# Side chains at the interface of a minibinder and a ketosteroid isomerase-like protein

The target is a ketosteroid isomerase-like protein from the Terrabacteria group: MAATGPNLIEEFAKYFNSGDLDGLVSLYEGGAAFIPEPGTVLTDAAGLRAALQAFLDTKGTASIVSTTETVNGDLALTHSHWRIDIPGGGVLEHTSAEVTRRQADGTWRYVIDNPFGGAVLG

The starting design is a helical minibinder of 72 residues: SEEKEKIKREIREVLLRFLRSSGESLEDFVKNPNKAFFEVAGSLARIGVEYGISAEAIREYFFEVLKEEASQ

Co-folded model of the target and the binder:
């Protein structure tokens, strides 16, 4: 279900933690840019779905430490400090960068999603 | 197979690029392979779509590549 506010990270974490791939995909506009690592951009539906499934396959549990948002009209820039606890003891923390857009029905969807916050490849 | 080795070469390129850019050590990746996989999973998924292979197979190939690099 698309979110009614510009920051989608709580909905993302909910779907991620329940293994709900369709829910995750529903948070994105058609053609949204997904950045799985610096320098790589996926804009096709199959690519996005495959990337989200690969993240789900790690069986990690997401928690959200903090967020910020800046809204300008129908666009918002959000940052989310997230944490993933992975079975077998691995823990990851990063700060994301996301751009969301208000839809005609008043809900918001991702148009750019960069889970690693735009880290620069050397 | 010849296709498997081609896929593994592409996976290796992703791994080595990530280690260079992140400053993460191969030693730490070997100690925490599921964490390592999570960090590159999105890029590896693209390779899976390109070659029409499952996410499970891509993950298995990544673990093989990681083990091979650690033995260098």
């Amino acid at each position: 279900m698309a979110a009614t506010g510009p920051n989608l990270i709580e909905e993302f974490a909910k779907y991620f933690n329940s293994g709900d791939l369709d829910g995750l995909v529903s948070l994105y506009e058609g053609g949204a840019a997904f950045i799985p690592e610096p320098g790589t951009v996926l804009t096709d539906a199959a690519g996005l779905r495959a990337a989200l499934q690969a993240f789900l396959d790690t069986k990690g549990t997401a928690s959200i430490v903090s967020t910020t948002e800046t809204v300008n009209g129908d666009l918002a820039l959000t940052h989310s400090h997230w944490r993933i606890d992975i079975p077998g003891g691995g823990v990851l923390e990063h700060t994301s960068a996301e751009v969301t857009r208000r839809q005609a029905d008043g809900t918001w969807r991702y148009v750019i999603d960069n889970p690693f916050g735009g880290a620069v490849l050397g | 197979s010849e296709e498997k080795e081609k896929i593994k070469r592409e996976i290796r390129e992703v791994l080595l690029r990530f280690l260079r850019s992140s400053g993460e050590s191969l030693e730490d990746f070997v100690k925490n392979p599921n964490k390592a996989f999570f960090e590159v999973a999105g890029s590896l998924a693209r390779i899976g779509v390109e070659y029409g292979i499952s996410a499970e197979a891509i993950r298995e190939y990544f673990f093989e590549v990681l083990k091979e690099e650690a033995s260098q």

The site includes a hydrophobic patch where the target's helical Phe55 and Thr58 meet Trp82, Ile84, Ile86 and Leu92 from its strands. Alongside lie the target's Ala50, Ala51 and Ala54, on a helix, and a loop bearing Glu37. The binder lays helix 3 across this surface and reaches the loop from helix 1 as well.

All structures and binding changes here are computed, with nothing measured. Each step makes one or more swaps in the reference, the best design so far, which is initially the starting design.

## Binder Asn34 and Arg17

As far as binding the target goes, N34F is predicted to be strongly detrimental. The binder's Asn34, in helix 3, only grazes the target's Ile86 and Pro87. A phenylalanine might seem suited to such nonpolar neighbours, but the variant cannot be placed reliably on the target, so there are no new contacts to explain the loss. Asn34 stays.

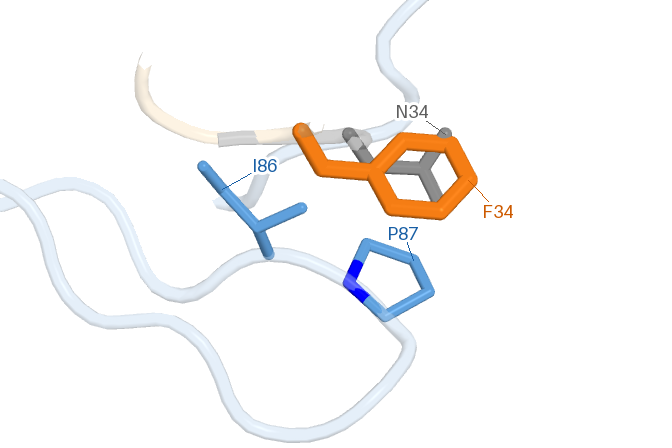
N34F beside target Ile86 and Pro87, with the old side chain in gray, the new one in orange and the target's residues in blue. Each close-up shows one of several predicted models, with close polar atoms joined by dashes; some don't hold up in repeat predictions, and the text doesn't count them.

R17H likely makes the design a looser binder than the reference. Arg17 reaches from the binder's helix 1 to form a salt bridge with target Glu37. Histidine is shorter and mostly uncharged, so it probably cannot maintain that pairing, although the variant's pose is uncertain. The swap is dropped.

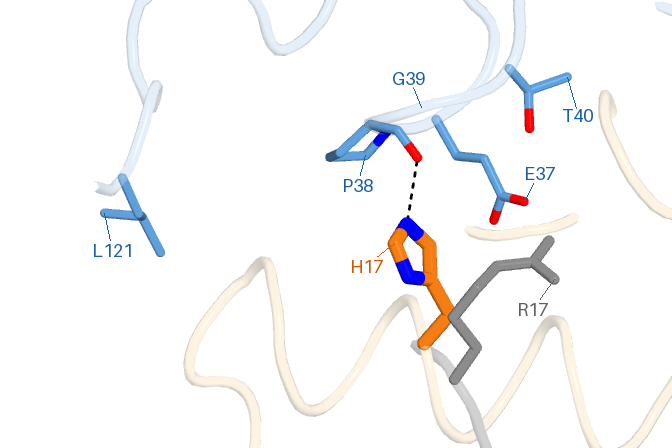
R17H with target Glu37, Pro38, Gly39, Thr40 and Leu121.

The N34Y form of the binder is expected to grip the target far less tightly. Asparagine's light touch on target Ile86 and Pro87 gives way to a complex with no dependable geometry. Adding a hydroxyl does not rescue the ring, which suggests that aromatic bulk is the difficulty here. The reference is unchanged.

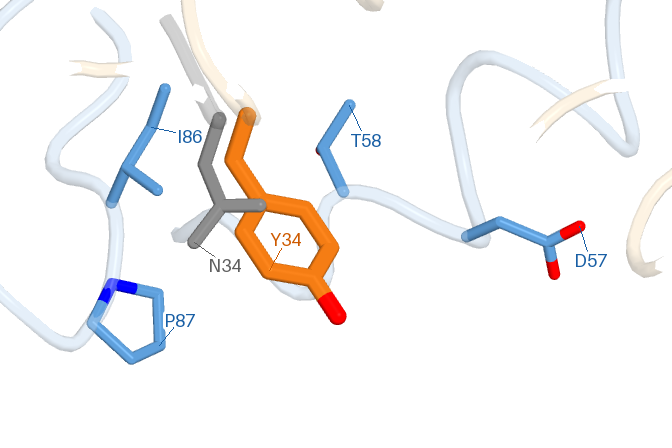
N34Y near target Asp57, Thr58, Ile86 and Pro87.

## The face against the target's Ala50 to Thr58

When R17W+A41R is introduced, the modelled complex is much weaker. In the reference, binder Arg17 pairs with target Glu37, while binder Ala41 rests against target Ala54 and Phe55. Tryptophan cannot form the salt bridge, and arginine brings a long, charged chain to a nonpolar contact. Either could hurt, and with no trustworthy pose I cannot divide the blame. Neither swap is kept.

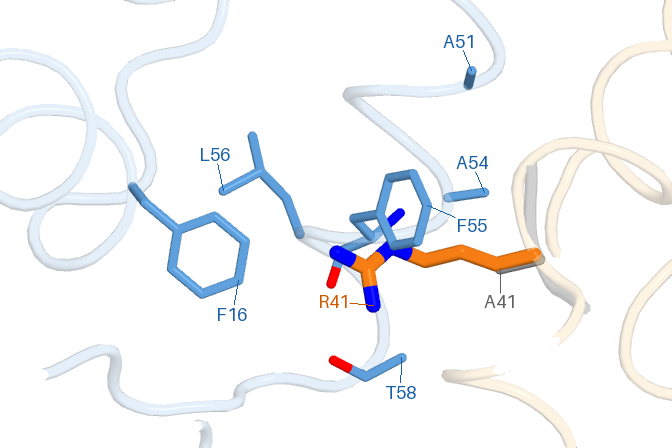
A41R, laid onto the earlier design's pose, among target Phe16, Ala51, Ala54, Phe55, Leu56 and Thr58.

Carrying F37R+A41Q, the binder is predicted to bind far worse than the reference. Its Phe37 normally leans on target Thr58, one helical turn from the contact that its Ala41 makes with target Ala54 and Phe55. Both swaps make this face more polar, which plausibly raises the cost of burying it. The new arrangement is unresolved, and the pair is discarded.

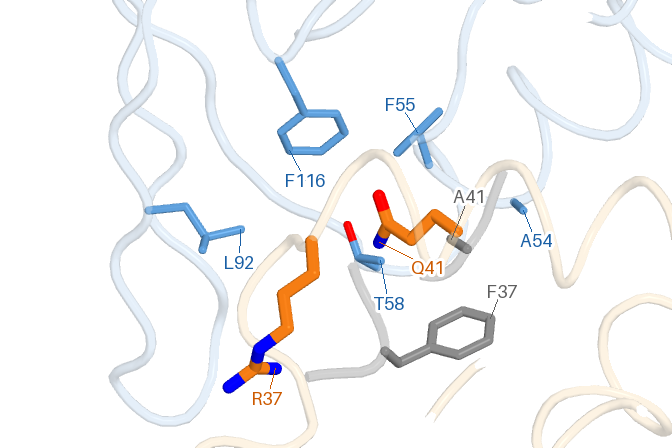
F37R+A41Q, overlaid on the earlier design's pose, with target Ala54, Phe55, Thr58, Leu92 and Phe116.

Computed affinity following A45M turns out much lower. The binder's Ala45 sits against target Ala50 and Ala51, the sort of contact between methyl groups that lets helices approach closely. Methionine may hold them apart, though there is no reliable structure to show it. Ala45 is retained.

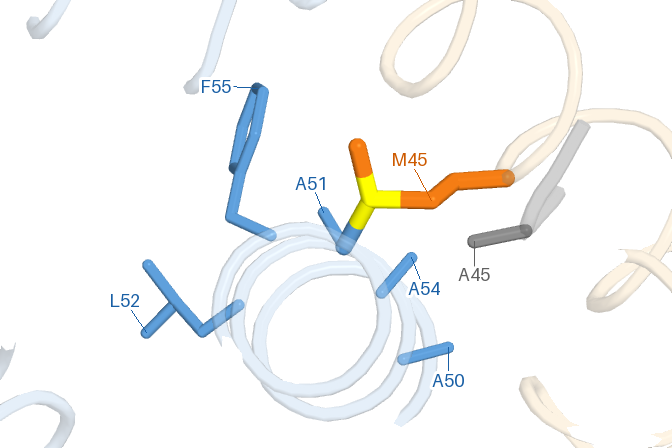
A45M facing target Ala50, Ala51, Leu52, Ala54 and Phe55.

For predicted binding, A41S is strongly detrimental. Serine adds only a hydroxyl to the binder's side chain that meets target Ala54 and Phe55, yet the variant has no well-defined placement. My reading is that a polar group here would give up water without finding a hydrogen-bond partner. The swap is set aside.

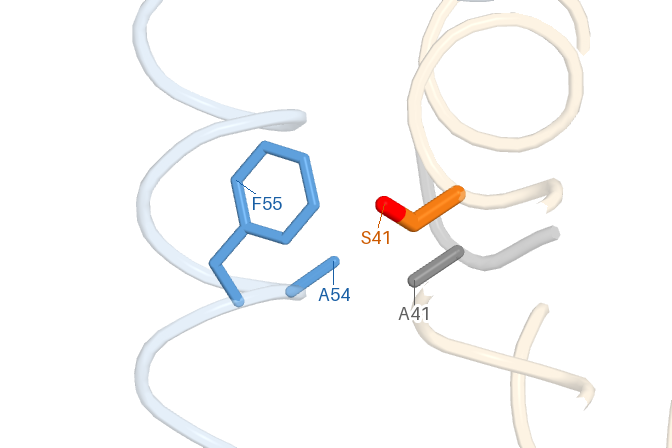
A41S opposite target Ala54 and Phe55.

A41V likely gives a looser binder than the reference, though the loss is smaller than with serine. Valine keeps the nonpolar character suited to target Ala54 and Phe55, but it is wider, branched and less comfortable in a helix. Its pose is also in doubt. Together, the variants suggest that binder position 41 needs to be both small and nonpolar, and alanine stays.

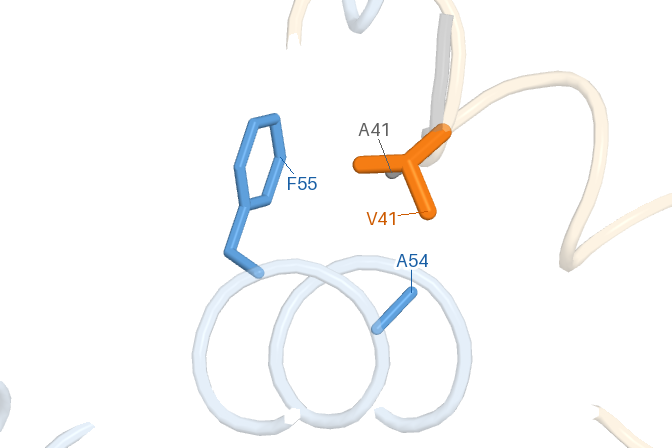
A41V opposite target Ala54 and Phe55.

## The patch around the target's Ile86 and Leu92

The K35Y form is predicted to grip the target less tightly. The binder's Lys35 lies along target Ile86, Gly90 and Leu92, presumably using its flexible hydrocarbon stem while the charged tip stays in water. A rigid ring may follow that surface less well, but where the tyrosine settles is unclear. Lys35 remains.

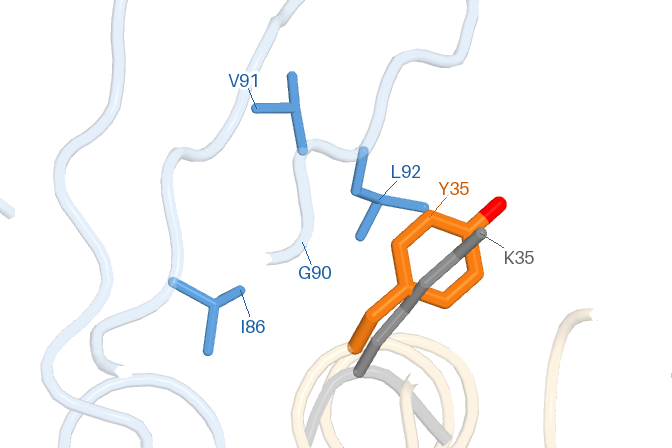
K35Y alongside target Ile86, Gly90, Val91 and Leu92.

When F38I is introduced, the computed complex is much weaker. The binder's Phe38 occupies the heart of the hydrophobic patch, touching target Phe55, Thr58, Trp82, Ile84, Ile86 and Leu92. No convincing pose emerges for isoleucine, which is hydrophobic too but probably lacks the reach and flat shape to fill this space. The reference stands.

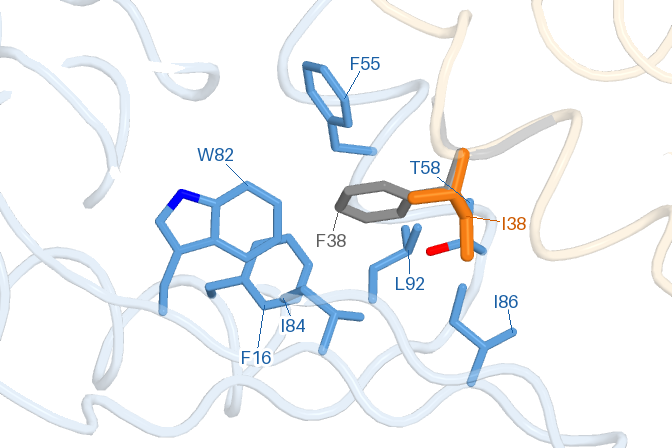
F38I, laid onto the earlier design's pose, amid target Phe16, Phe55, Thr58, Trp82, Ile84, Ile86 and Leu92.

Carrying F38N, the binder is expected to bind far worse than the reference. This step removes the same ring and offers the target's aromatic and aliphatic side chains a small polar amide, again without a settled pose. Since polar and nonpolar replacements both lose heavily, I infer that the ring's size and shape matter. Phe38 is kept.

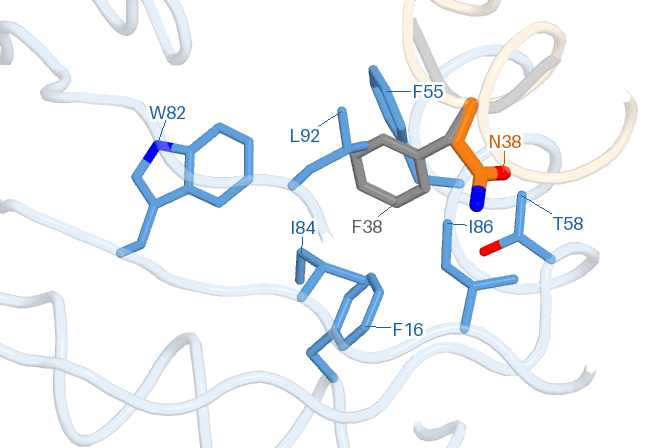
F38N, overlaid on the earlier design's pose, amid target Phe16, Phe55, Thr58, Trp82, Ile84, Ile86 and Leu92.

## The glycines of binder helix 3

Predicted affinity following G42F is essentially unchanged. The binder's Gly42 only brushes target Pro36, Leu42, Ala51 and Phe55, whereas the new ring nestles against target Phe34, Pro36, Ala51, Phe55, Pro115 and Phe116.

The binder also shifts. Its Glu39 gains a hydrogen bond to target His94, its Arg46 gains a salt bridge to target Glu37, and its Phe38 trades target Phe55 for Asp57. Meanwhile its Lys35 leaves target Leu92 and its Phe37 leaves target Thr58. The gains and losses appear to cancel, and the reference keeps Gly42.

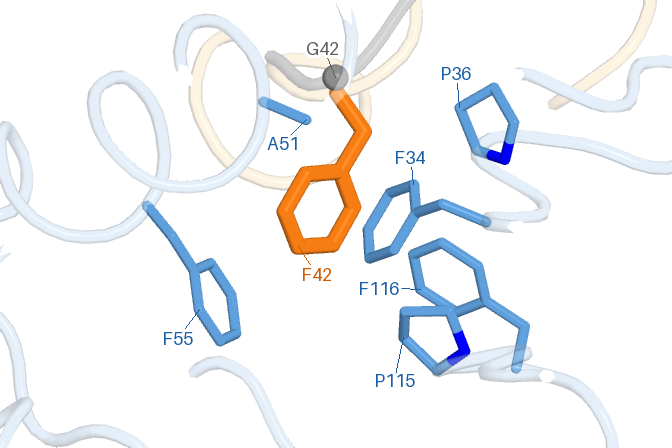
G42F with target Phe34, Pro36, Ala51, Phe55, Pro115 and Phe116.

As far as modelled binding goes, G48M is strongly beneficial. The binder's Gly48 has no persistent contact with the target, but methionine reaches target Ala50, which binder Ala45 now gives up. Further along the helix, binder Asn34 settles against target Thr58 and Ile86 and hydrogen-bonds to the Thr58 backbone. Replacing glycine may also steady the helix, so the gain could reflect both added packing and better seating. This variant becomes the reference.

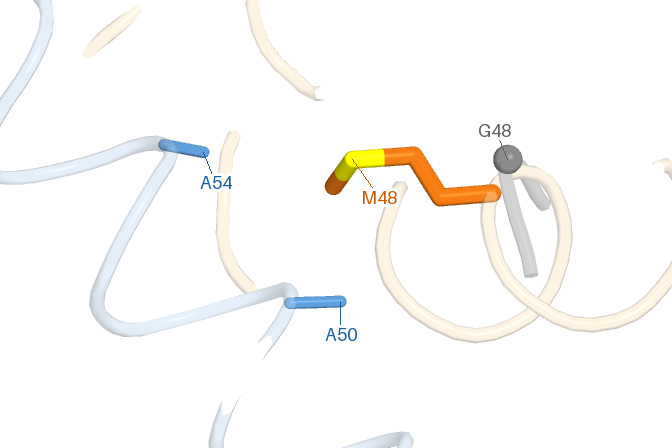
G48M beside target Ala50 and Ala54.

## Binder helix 1 and the edges of the site

S21Y+E56K likely makes a tighter binder than the new reference. The binder's Ser21 makes no lasting contact, while tyrosine there lies against target Glu37, Pro38 and Leu121. Binder position 56, in helix 4, only skims target Asp57 before and after, though lysine should be more welcome than glutamate near that negative charge.

Elsewhere, binder Ala45 picks up target Gly47, and binder Arg46 loses both its contact with target Leu42 and a hydrogen bond to the backbone of target Val41. The tyrosine offers the more visible explanation, but neither swap is tested alone. Both join G48M in the reference.

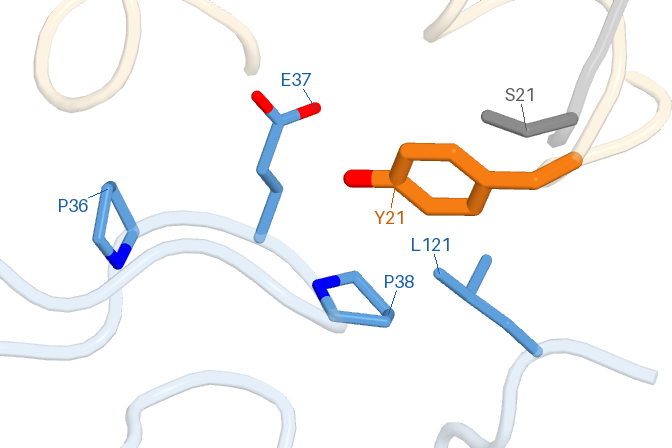
S21Y with target Pro36, Glu37, Pro38 and Leu121.

The L16R form is predicted to grip the target about as tightly as the reference. Neither leucine nor arginine at this position in binder helix 1 holds a contact with the target, which fits the indifference. Binder Ser43 gains some packing against target Glu37 to no evident advantage, and the swap is not carried forward.

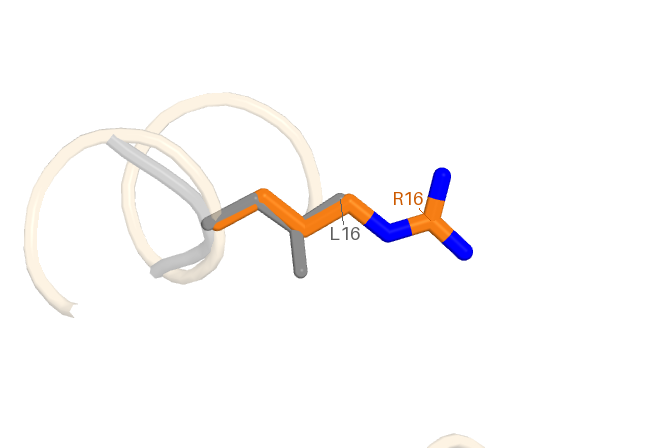
L16R, with no target residue close enough to be drawn.

When K4E+N34F is introduced, the predicted complex is much weaker. Binder position 4, in helix 1, has no stable target contact as either lysine or glutamate. At binder position 34, phenylalanine loses asparagine's hydrogen bond to the target's Thr58 backbone and only grazes Thr58 and Ile86. The neighbouring binder Lys35 also comes away from target Ile86 and Gly90.

Binder Ala45 trades target Gly47 for Ala50, and target Asp57 gains packing from binder Ala55 and a salt bridge from binder Arg59, apparently without making up the loss. N34F is the likelier cause, given its effect alone on the starting design, although K4E may contribute. Both are dropped.

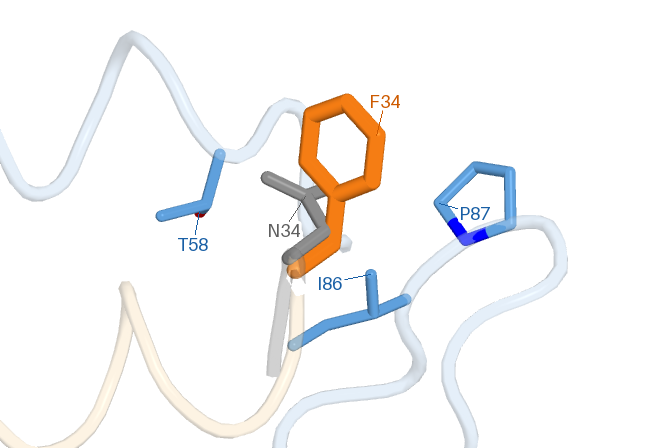
N34F beside target Thr58, Ile86 and Pro87.

## The interface as a whole

The best design carries S21Y+G48M+E56K and is predicted, with a confidently modelled interface, to bind far better than the start: SEEKEKIKREIREVLLRFLRYSGESLEDFVKNPNKAFFEVAGSLARIMVEYGISAKAIREYFFEVLKEEASQ

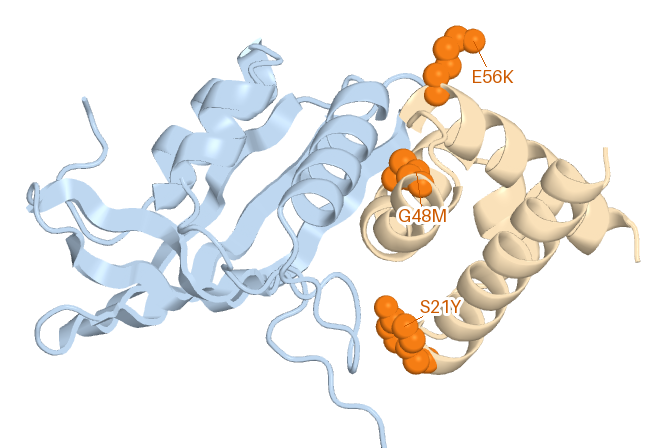
The whole final complex, with the target in pale blue, the binder in pale orange and the side chains changed by S21Y+G48M+E56K as orange spheres.

The predictions favor a binder whose helix 3 matches the relief of the target. They want an aromatic Phe38 in the patch lined by target Phe16, Phe55, Trp82, Ile84, Ile86 and Leu92, flanked by binder Phe37 and the flexible stem of Lys35. They prefer small, nonpolar alanines at binder positions 41 and 45, followed by a longer nonpolar side chain, methionine, at 48 to reach target Ala50.

At the edges, they favor binder Asn34 for its hydrogen bond to the target's Thr58 backbone and binder Arg17 for its salt bridge with target Glu37. Binder Tyr21 against that same loop and Lys56 near target Asp57 are supported as a pair.

They argue against aromatic rings at binder positions 34 and 35, histidine at 17, smaller side chains at 38, polarity or bulk at 41, and a long side chain at 45. Binder position 42 adds a caution: new contacts may bring no predicted gain if making them pulls the binder away from existing ones.